Antibody Fv design against an ABM domain protein from Actinomycetota

The starting design is an antibody Fv set against helices and a strand of an ABM domain-containing protein from Actinomycetota. All structures here are computed, and every outcome reflects a predicted interface score rather than a measurement.

Target sequence: MSESTAFRVMLRMQIKPGMEQDFERVWLEVGDSVTSHPANLGQWLSRSDEEGVYYIVSDWVSEPLFREFETSDRHLQHRQQLHPYRSGGSMTTMHVVAHLRGDGADVTHREWEAAR

Starting design: VH: EVQLQESGPSLVKPSQTLSLTCSVTGDSVTSHEWSWIRKFPGNKLEYMGYIDELGYASYHPSLKSRISITRDTSKNQHYLQLSSVTTEDTATYYCANLDKDYWGEGTLVTVSA VL: DIVLTQSPATLSVTPGDSVSLSCRASQSVKQFLHWYQQKSHESPRLLIKYASTLESGIPSRFSGSGSGTDFTLSINSVETEDFGMYFCQQDRVFPATFGGGTKLEIK

Computed backbone of the complex, before any changes:
Amino acid sequence: MSESTAFRVMLRMQIKPGMEQDFERVWLEVGDSVTSHPANLGQWLSRSDEEGVYYIVSDWVSEPLFREFETSDRHLQHRQQLHPYRSGGSMTTMHVVAHLRGDGADVTHREWEAAR
Amino acid sequence: EVQLQESGPSLVKPSQTLSLTCSVTGDSVTSHEWSWIRKFPGNKLEYMGYIDELGYASYHPSLKSRISITRDTSKNQHYLQLSSVTTEDTATYYCANLDKDYWGEGTLVTVSA
Amino acid sequence: DIVLTQSPATLSVTPGDSVSLSCRASQSVKQFLHWYQQKSHESPRLLIKYASTLESGIPSRFSGSGSGTDFTLSINSVETEDFGMYFCQQDRVFPATFGGGTKLEIK
């Protein structure tokens, strides 16, 4: 009952001017190096309203399993493939504490267990 | 205004570890990617590797077994270590941010017995 | 590694001449090709980024062209301050690499 919380990584990336479409294509092409990890719960690429800025949200089963991926050769190779397109970046990490499912996902109730 | 300054010994003996510091002023070491580049006698440039804004490093494959690039955010510095040096490592070493065209003045390191 | 071959190795010219420097990549680097100048006892200075974009503060007599594998740096009406080394550099494929350089010298 009680203790499963996703570990969320949010990356903000500045993309070099004129390289946005190439970046999106490459991100999709190489993304399986992340999503094939058994502890990865999925990831999203979003364009920001800030010109040339993208956000990547990547959810993980736990922080320790993310940190194992972070130091791996797989992550190194993934970073090197995306590196030519970016001119800056930052990372924020967080522990998901609650999730409310919206009516738009399926005709489902918005009940959440009160955790803890 | 961002300024970069390399520091470290100018003479290193073969088989030792070359250790250089790049001191950054005018901005945070976490705000930029930092690269190390060296210029050999004969004016050949070699890109050695980088440490990015997140603290992840990547290295030239020919150097990977003996290079380390790290940073200390509290001192606003980043570092190059190159182990097992030979006379072929004699070069002028630069720290740089290539995207912003920031370069240190360079420091000559001579490797000799 | 992507090999960048610069030619000629040396250009001897008189101020006022116009010159072109060549950089050829061993495989496509698309537009990820940059040009640097390095004068004696100075750090490199970026001239052209992304094959053809002039860096801020660089005189308009410098221009770049090309894409893929063949790139050219052009200097219209060389001035005495332009003599020195010129390097191309690619960063499409890690590791970044530099060309061997072209020395521009006074005739």

Numbering is sequential along each chain, not by an antibody scheme. HC and LC mark the binder's heavy and light chains, and residues without either label belong to the target.

CDR-H2 makes much of the interface. HC Y56 hydrogen-bonds to E70 and lies against E70, H75 and R79, while HC A57 and HC S58 hydrogen-bond to R79. HC D52 and HC E53 form salt bridges with R86, and HC L54 covers the strand at G89, S90 and M91. HC E33 and HC Y50 both meet H83. LC F32 rests on M19, P84 and Y85, LC Y50 on M19, and LC F94 on Q80. LC D91 pairs with K16, and LC K30 sits near R25. Each step is compared with the template, the best design up to that point.

Step 1. HC Y50F with HC Y56I makes predicted binding much weaker. The model cannot place the Fv reliably, so the new contacts are unknown. One mutation takes the hydroxyl off the ring beside H83, and the other removes both the ring and the hydroxyl that meet E70. Either could be responsible.

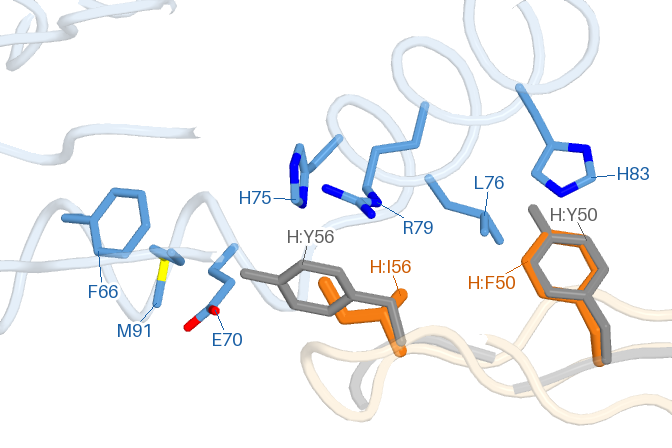
HC Y50F and HC Y56I near target E70, H75, R79 and H83, with old side chains gray, new ones orange and target residues blue. Each close-up shows one of several predicted models, with close polar atoms joined by dashes; some don't hold up in repeat predictions, and the text doesn't count them.

Step 2. HC E33Q, HC Y56R and LC F32I together are far inferior by the score, and the pose is uncertain. They neutralize the partner of H83, put a positive charge where tyrosine lay against R79, and remove the ring over M19, P84 and Y85. Their effects cannot be separated.

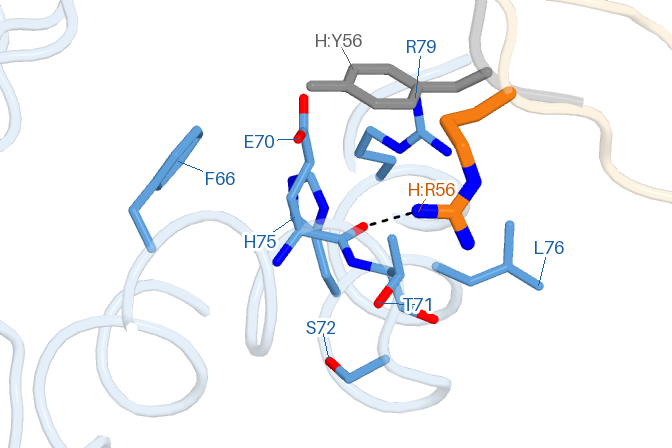
HC Y56R with target E70, H75 and R79.

Step 3. With HC Y50K, HC L54I and LC Y50R, predicted binding is much weaker and no dependable pose emerges. Rings on H83 and M19 give way to flexible positive side chains, plausibly a poor fit for a site already bearing K16, R79 and R86. The milder change on the strand cannot be judged in this company.

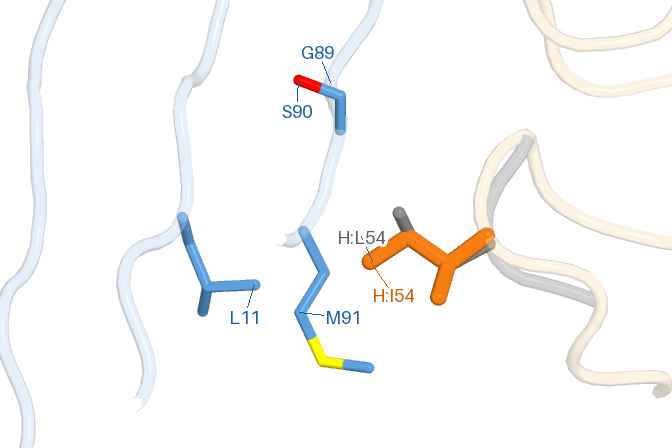
HC L54I with target L11, G89, S90 and M91.

Step 4. HC Y50N plus LC F94R is also far inferior by the score. The complex is too uncertain to read, but the mutations remove aromatic cover from H83 and Q80, neighbors on one helix, which may need broad, uncharged partners.

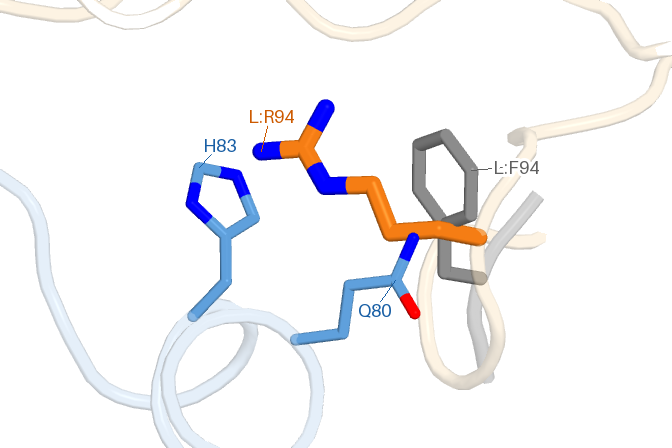
LC F94R with target Q80 and H83.

Step 5. LC K30E and LC D91S give stronger predicted binding. The lysine held a positive charge near R25, whereas the glutamate makes no lasting contact, so relief of repulsion is a likely contribution. LC S91 gives up the salt bridge to K16 and only brushes P84, a loss the pair can evidently afford. Both mutations enter the template.

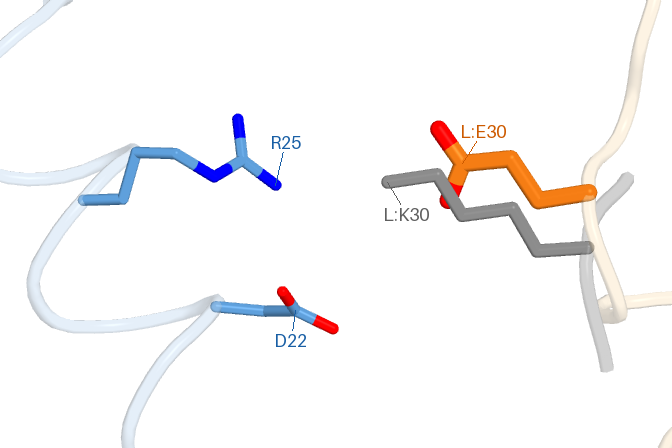
LC K30E with target D22 and R25.

Step 6. Predicted binding becomes much weaker with HC Y50P and HC Y56R. The proline leaves H83. The arginine loses E70 and H75 and lies against R79, like charge against like charge. The HC D52 bridge to R86, the HC A57 backbone bond to R79 and the HC L54 contact with G89 also disappear, suggesting that the whole loop is unsettled.

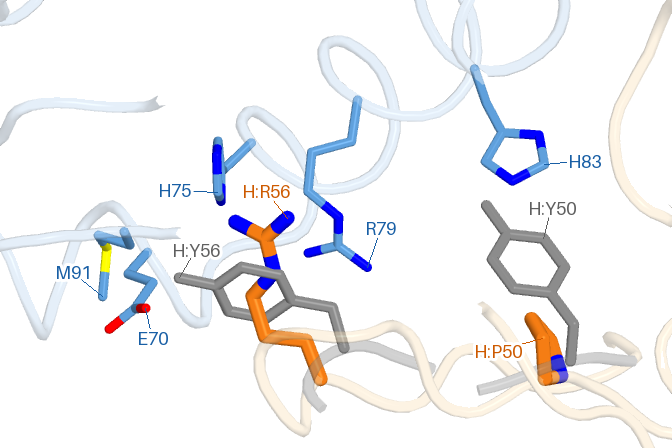
HC Y50P and HC Y56R with target E70, H75, R79 and H83.

Step 7. HC W34L with HC L54I is superior by the score. In the current template HC L54 reaches only G89 and S90, and isoleucine adds M91. Its branching close to the backbone may suit this flat stretch of strand. HC position 34 has no persistent target contact before or after, so any effect there is presumably indirect. Both are carried forward, and their shares of the gain are unknown.

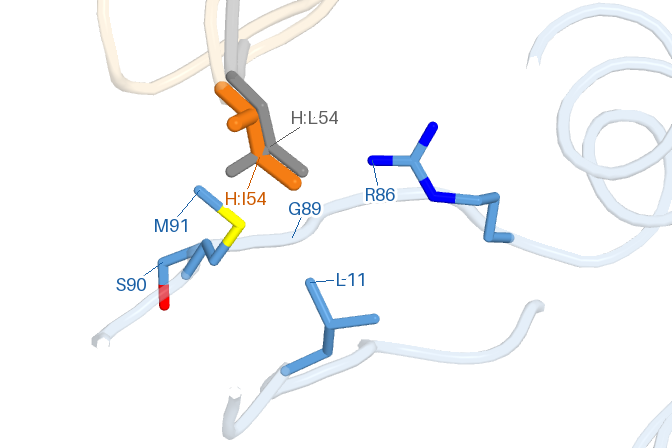
HC L54I with target L11, R86, G89, S90 and M91.

Step 8. Combining HC A57T, LC R92L and LC V93I makes predicted binding stronger. LC R92 only grazed P84 and Y85, while leucine settles on P84, offering a nonpolar surface to the proline ring and removing a positive charge. That is the most visible explanation, though it is not isolated. HC T57 keeps the backbone bond to R79, and LC position 93 stays off the target. All three join the template.

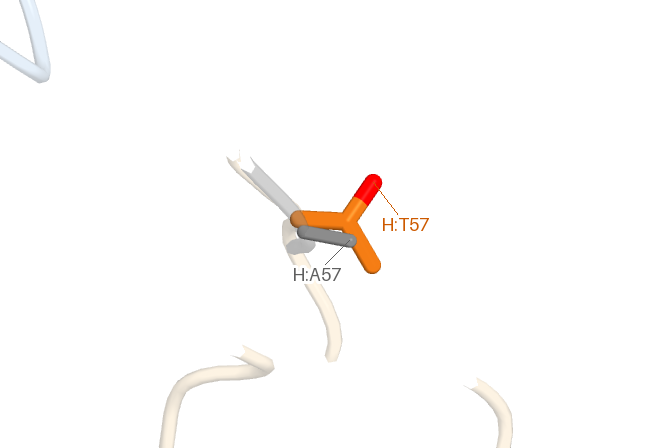
HC A57T, with no target residue close enough to be drawn.

Step 9. HC E53I with LC S91T leaves predicted binding much weaker, with no trustworthy pose. Isoleucine cannot make the salt bridge to R86 that glutamate made while resting on G88, which seems the likelier cost. The extra methyl of threonine near P84 could also interfere.

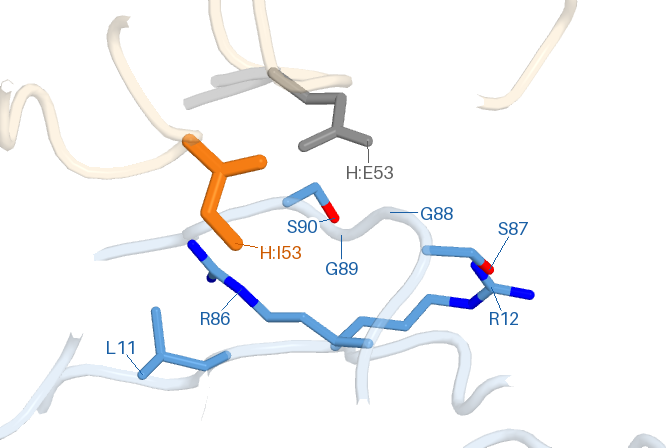
HC E53I with target R86, S87, G88 and G89.

Step 10. The pair HC E33G and HC Y56D is far inferior by the score. Glycine loses H83, and aspartate forms a salt bridge with R79 but gives up E70 and H75. The Fv shifts: HC Y50 gains a hydrogen bond to H83, HC E53 reaches G89, and LC L92 comes off P84. The new contacts apparently cannot replace the old ones.

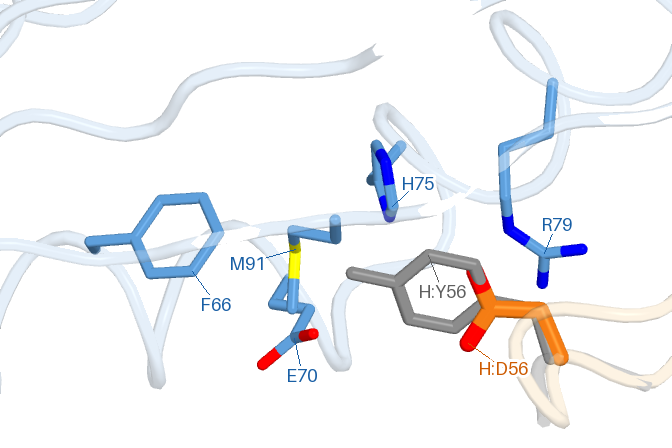
HC Y56D with target E70, H75 and R79.

Step 11. With LC Y50D and LC L92T, predicted binding is weaker. In the template LC Y50 hydrogen-bonds to K16 as well as covering M19. Aspartate holds neither, perhaps because it is too short, and the template's salt bridge from HC D99 to K16 also goes. Threonine keeps only a faint contact with P84, consistent with a preference for a larger nonpolar group.

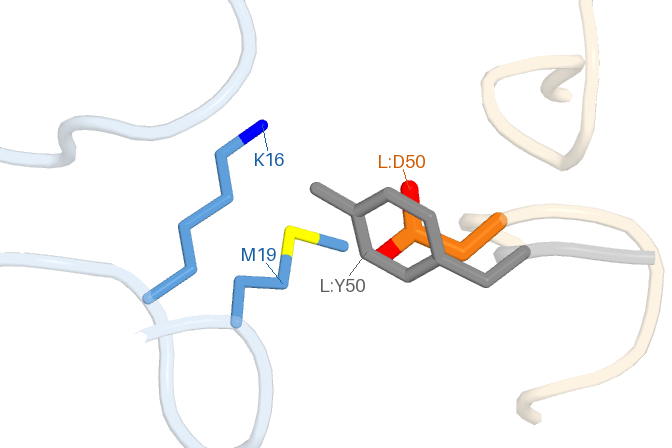
LC Y50D with target K16 and M19.

Step 12. HC E33D, HC Y56L and LC S91G make predicted binding much weaker. HC D33 retains the contacts with H83, and LC G91 skims P84 as serine did. Suspicion therefore falls on HC L56, which keeps R79 but loses E70 and H75. Nearby, HC D52 loses R86, and HC E53 takes over G89 from HC I54, bonding to its backbone.

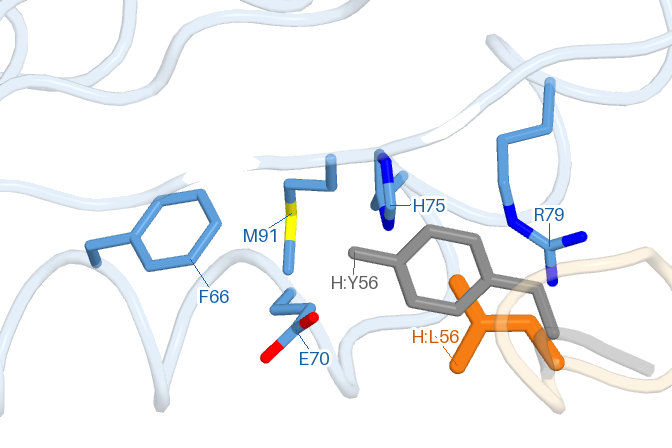
HC Y56L with target E70, H75 and R79.

Step 13. A design with HC D52W, HC I54L and LC Y50L is far inferior by the score. Tryptophan leans on R79 and R86 but cannot form the salt bridge, and a new one from HC E33 to R86 does not rescue the design. HC L54 misses G89, while LC L50 keeps M19 but has no hydroxyl for K16. The lost polar contacts may matter most.

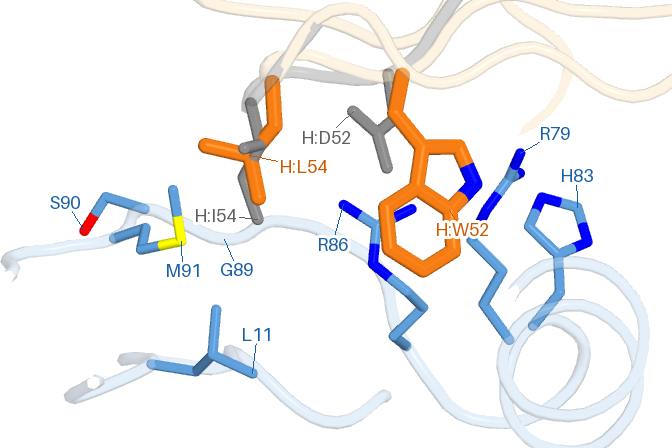
HC D52W and HC I54L with target R79, R86, G89, S90 and M91.

Step 14. For HC Y56F with LC F32N, predicted binding is much weaker. HC F56 preserves the tyrosine's packing and adds M91, losing only the hydrogen bond to E70. LC N32 abandons P84 and Y85 and hardly reaches M19, which LC Y50 also loses. The stripped nonpolar patch is a plausible cause, but the missing hydroxyl may count too.

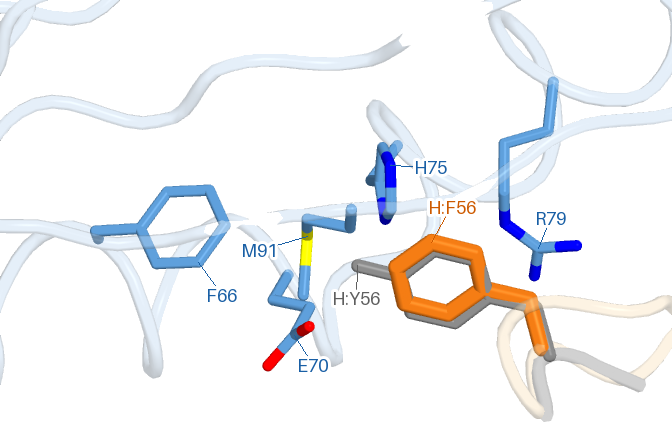
HC Y56F with target E70, H75, R79 and M91.

Step 15. HC I54S with LC Y50W is inferior by the score. Serine seems too small to cover G89, S90 and M91 and makes only glancing contact, while HC Y56 picks up M91 and R86 switches from HC D52 to HC E33. Tryptophan lies against K16 and M19 but lacks the tyrosine's hydrogen bond.

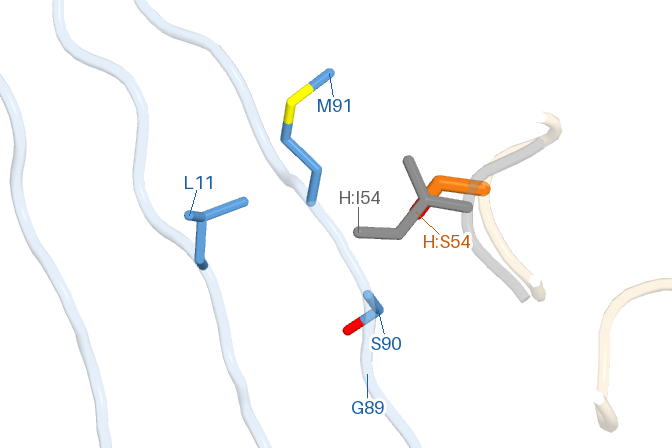
HC I54S with target L11, G89, S90 and M91.

Step 16. HC D99E and LC F94W leave predicted binding about the same. The longer acid trades the K16 salt bridge for contact with S87, and tryptophan rests on Q80 as phenylalanine did. Both positions may have some latitude, unless opposite effects cancel. The template is unchanged.

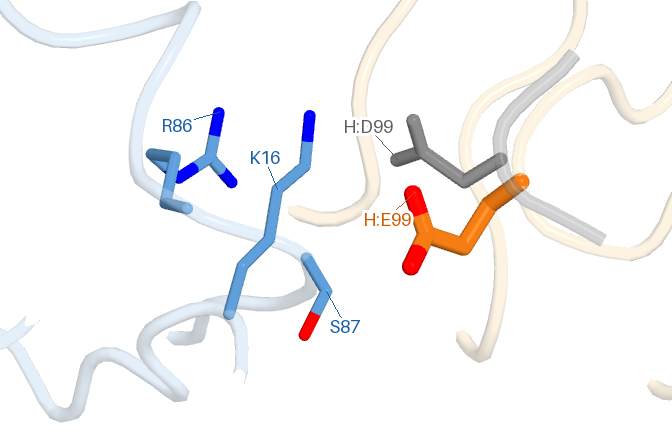
HC D99E with target K16, R86 and S87.

The best design is the template from step 8, carrying HC W34L, HC L54I, HC A57T, LC K30E, LC D91S, LC R92L and LC V93I. Its predicted binding is much stronger than that of the start, and its interface is modelled with confidence.

Final design: VH: EVQLQESGPSLVKPSQTLSLTCSVTGDSVTSHELSWIRKFPGNKLEYMGYIDEIGYTSYHPSLKSRISITRDTSKNQHYLQLSSVTTEDTATYYCANLDKDYWGEGTLVTVSA VL: DIVLTQSPATLSVTPGDSVSLSCRASQSVEQFLHWYQQKSHESPRLLIKYASTLESGIPSRFSGSGSGTDFTLSINSVETEDFGMYFCQQSLIFPATFGGGTKLEIK

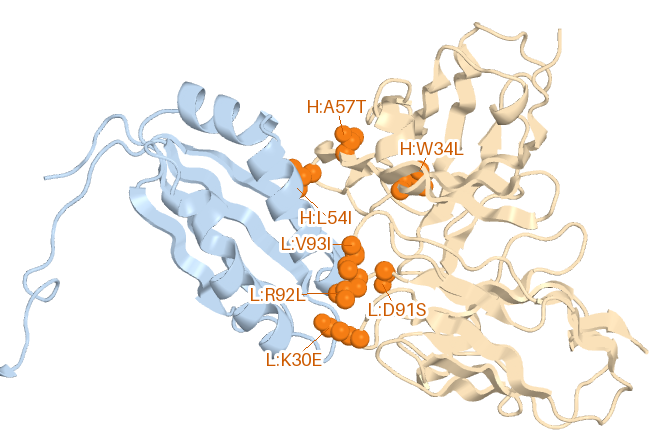
The final complex, with the target pale blue, the binder pale orange and side chains that differ from the start as orange spheres.

The predictions favor keeping the central aromatic and acidic residues and refining around them, although every mutation was tested alongside others. Tyrosine suits HC 56, with its ring on H75 and R79 and its hydroxyl on E70, and HC 50, against H83. Every design that replaces either scores far lower. H83 also takes a hydrogen bond from HC E33, and R86 is best served by the acids HC D52 and HC E53. The G89 to M91 strand favors a branched nonpolar side chain at HC 54, with isoleucine in the best design.

On the light-chain side, the predictions favor nonpolar cover for M19, P84 and Y85 from LC F32 and LC L92, an aromatic at LC 94 for Q80, and LC Y50 to reach both M19 and K16. Salt bridges to K16 appear less essential. The changes to avoid are adding positive charge near R25 or R79, removing the acids at R86, and exchanging rings or branched nonpolar side chains for small polar ones.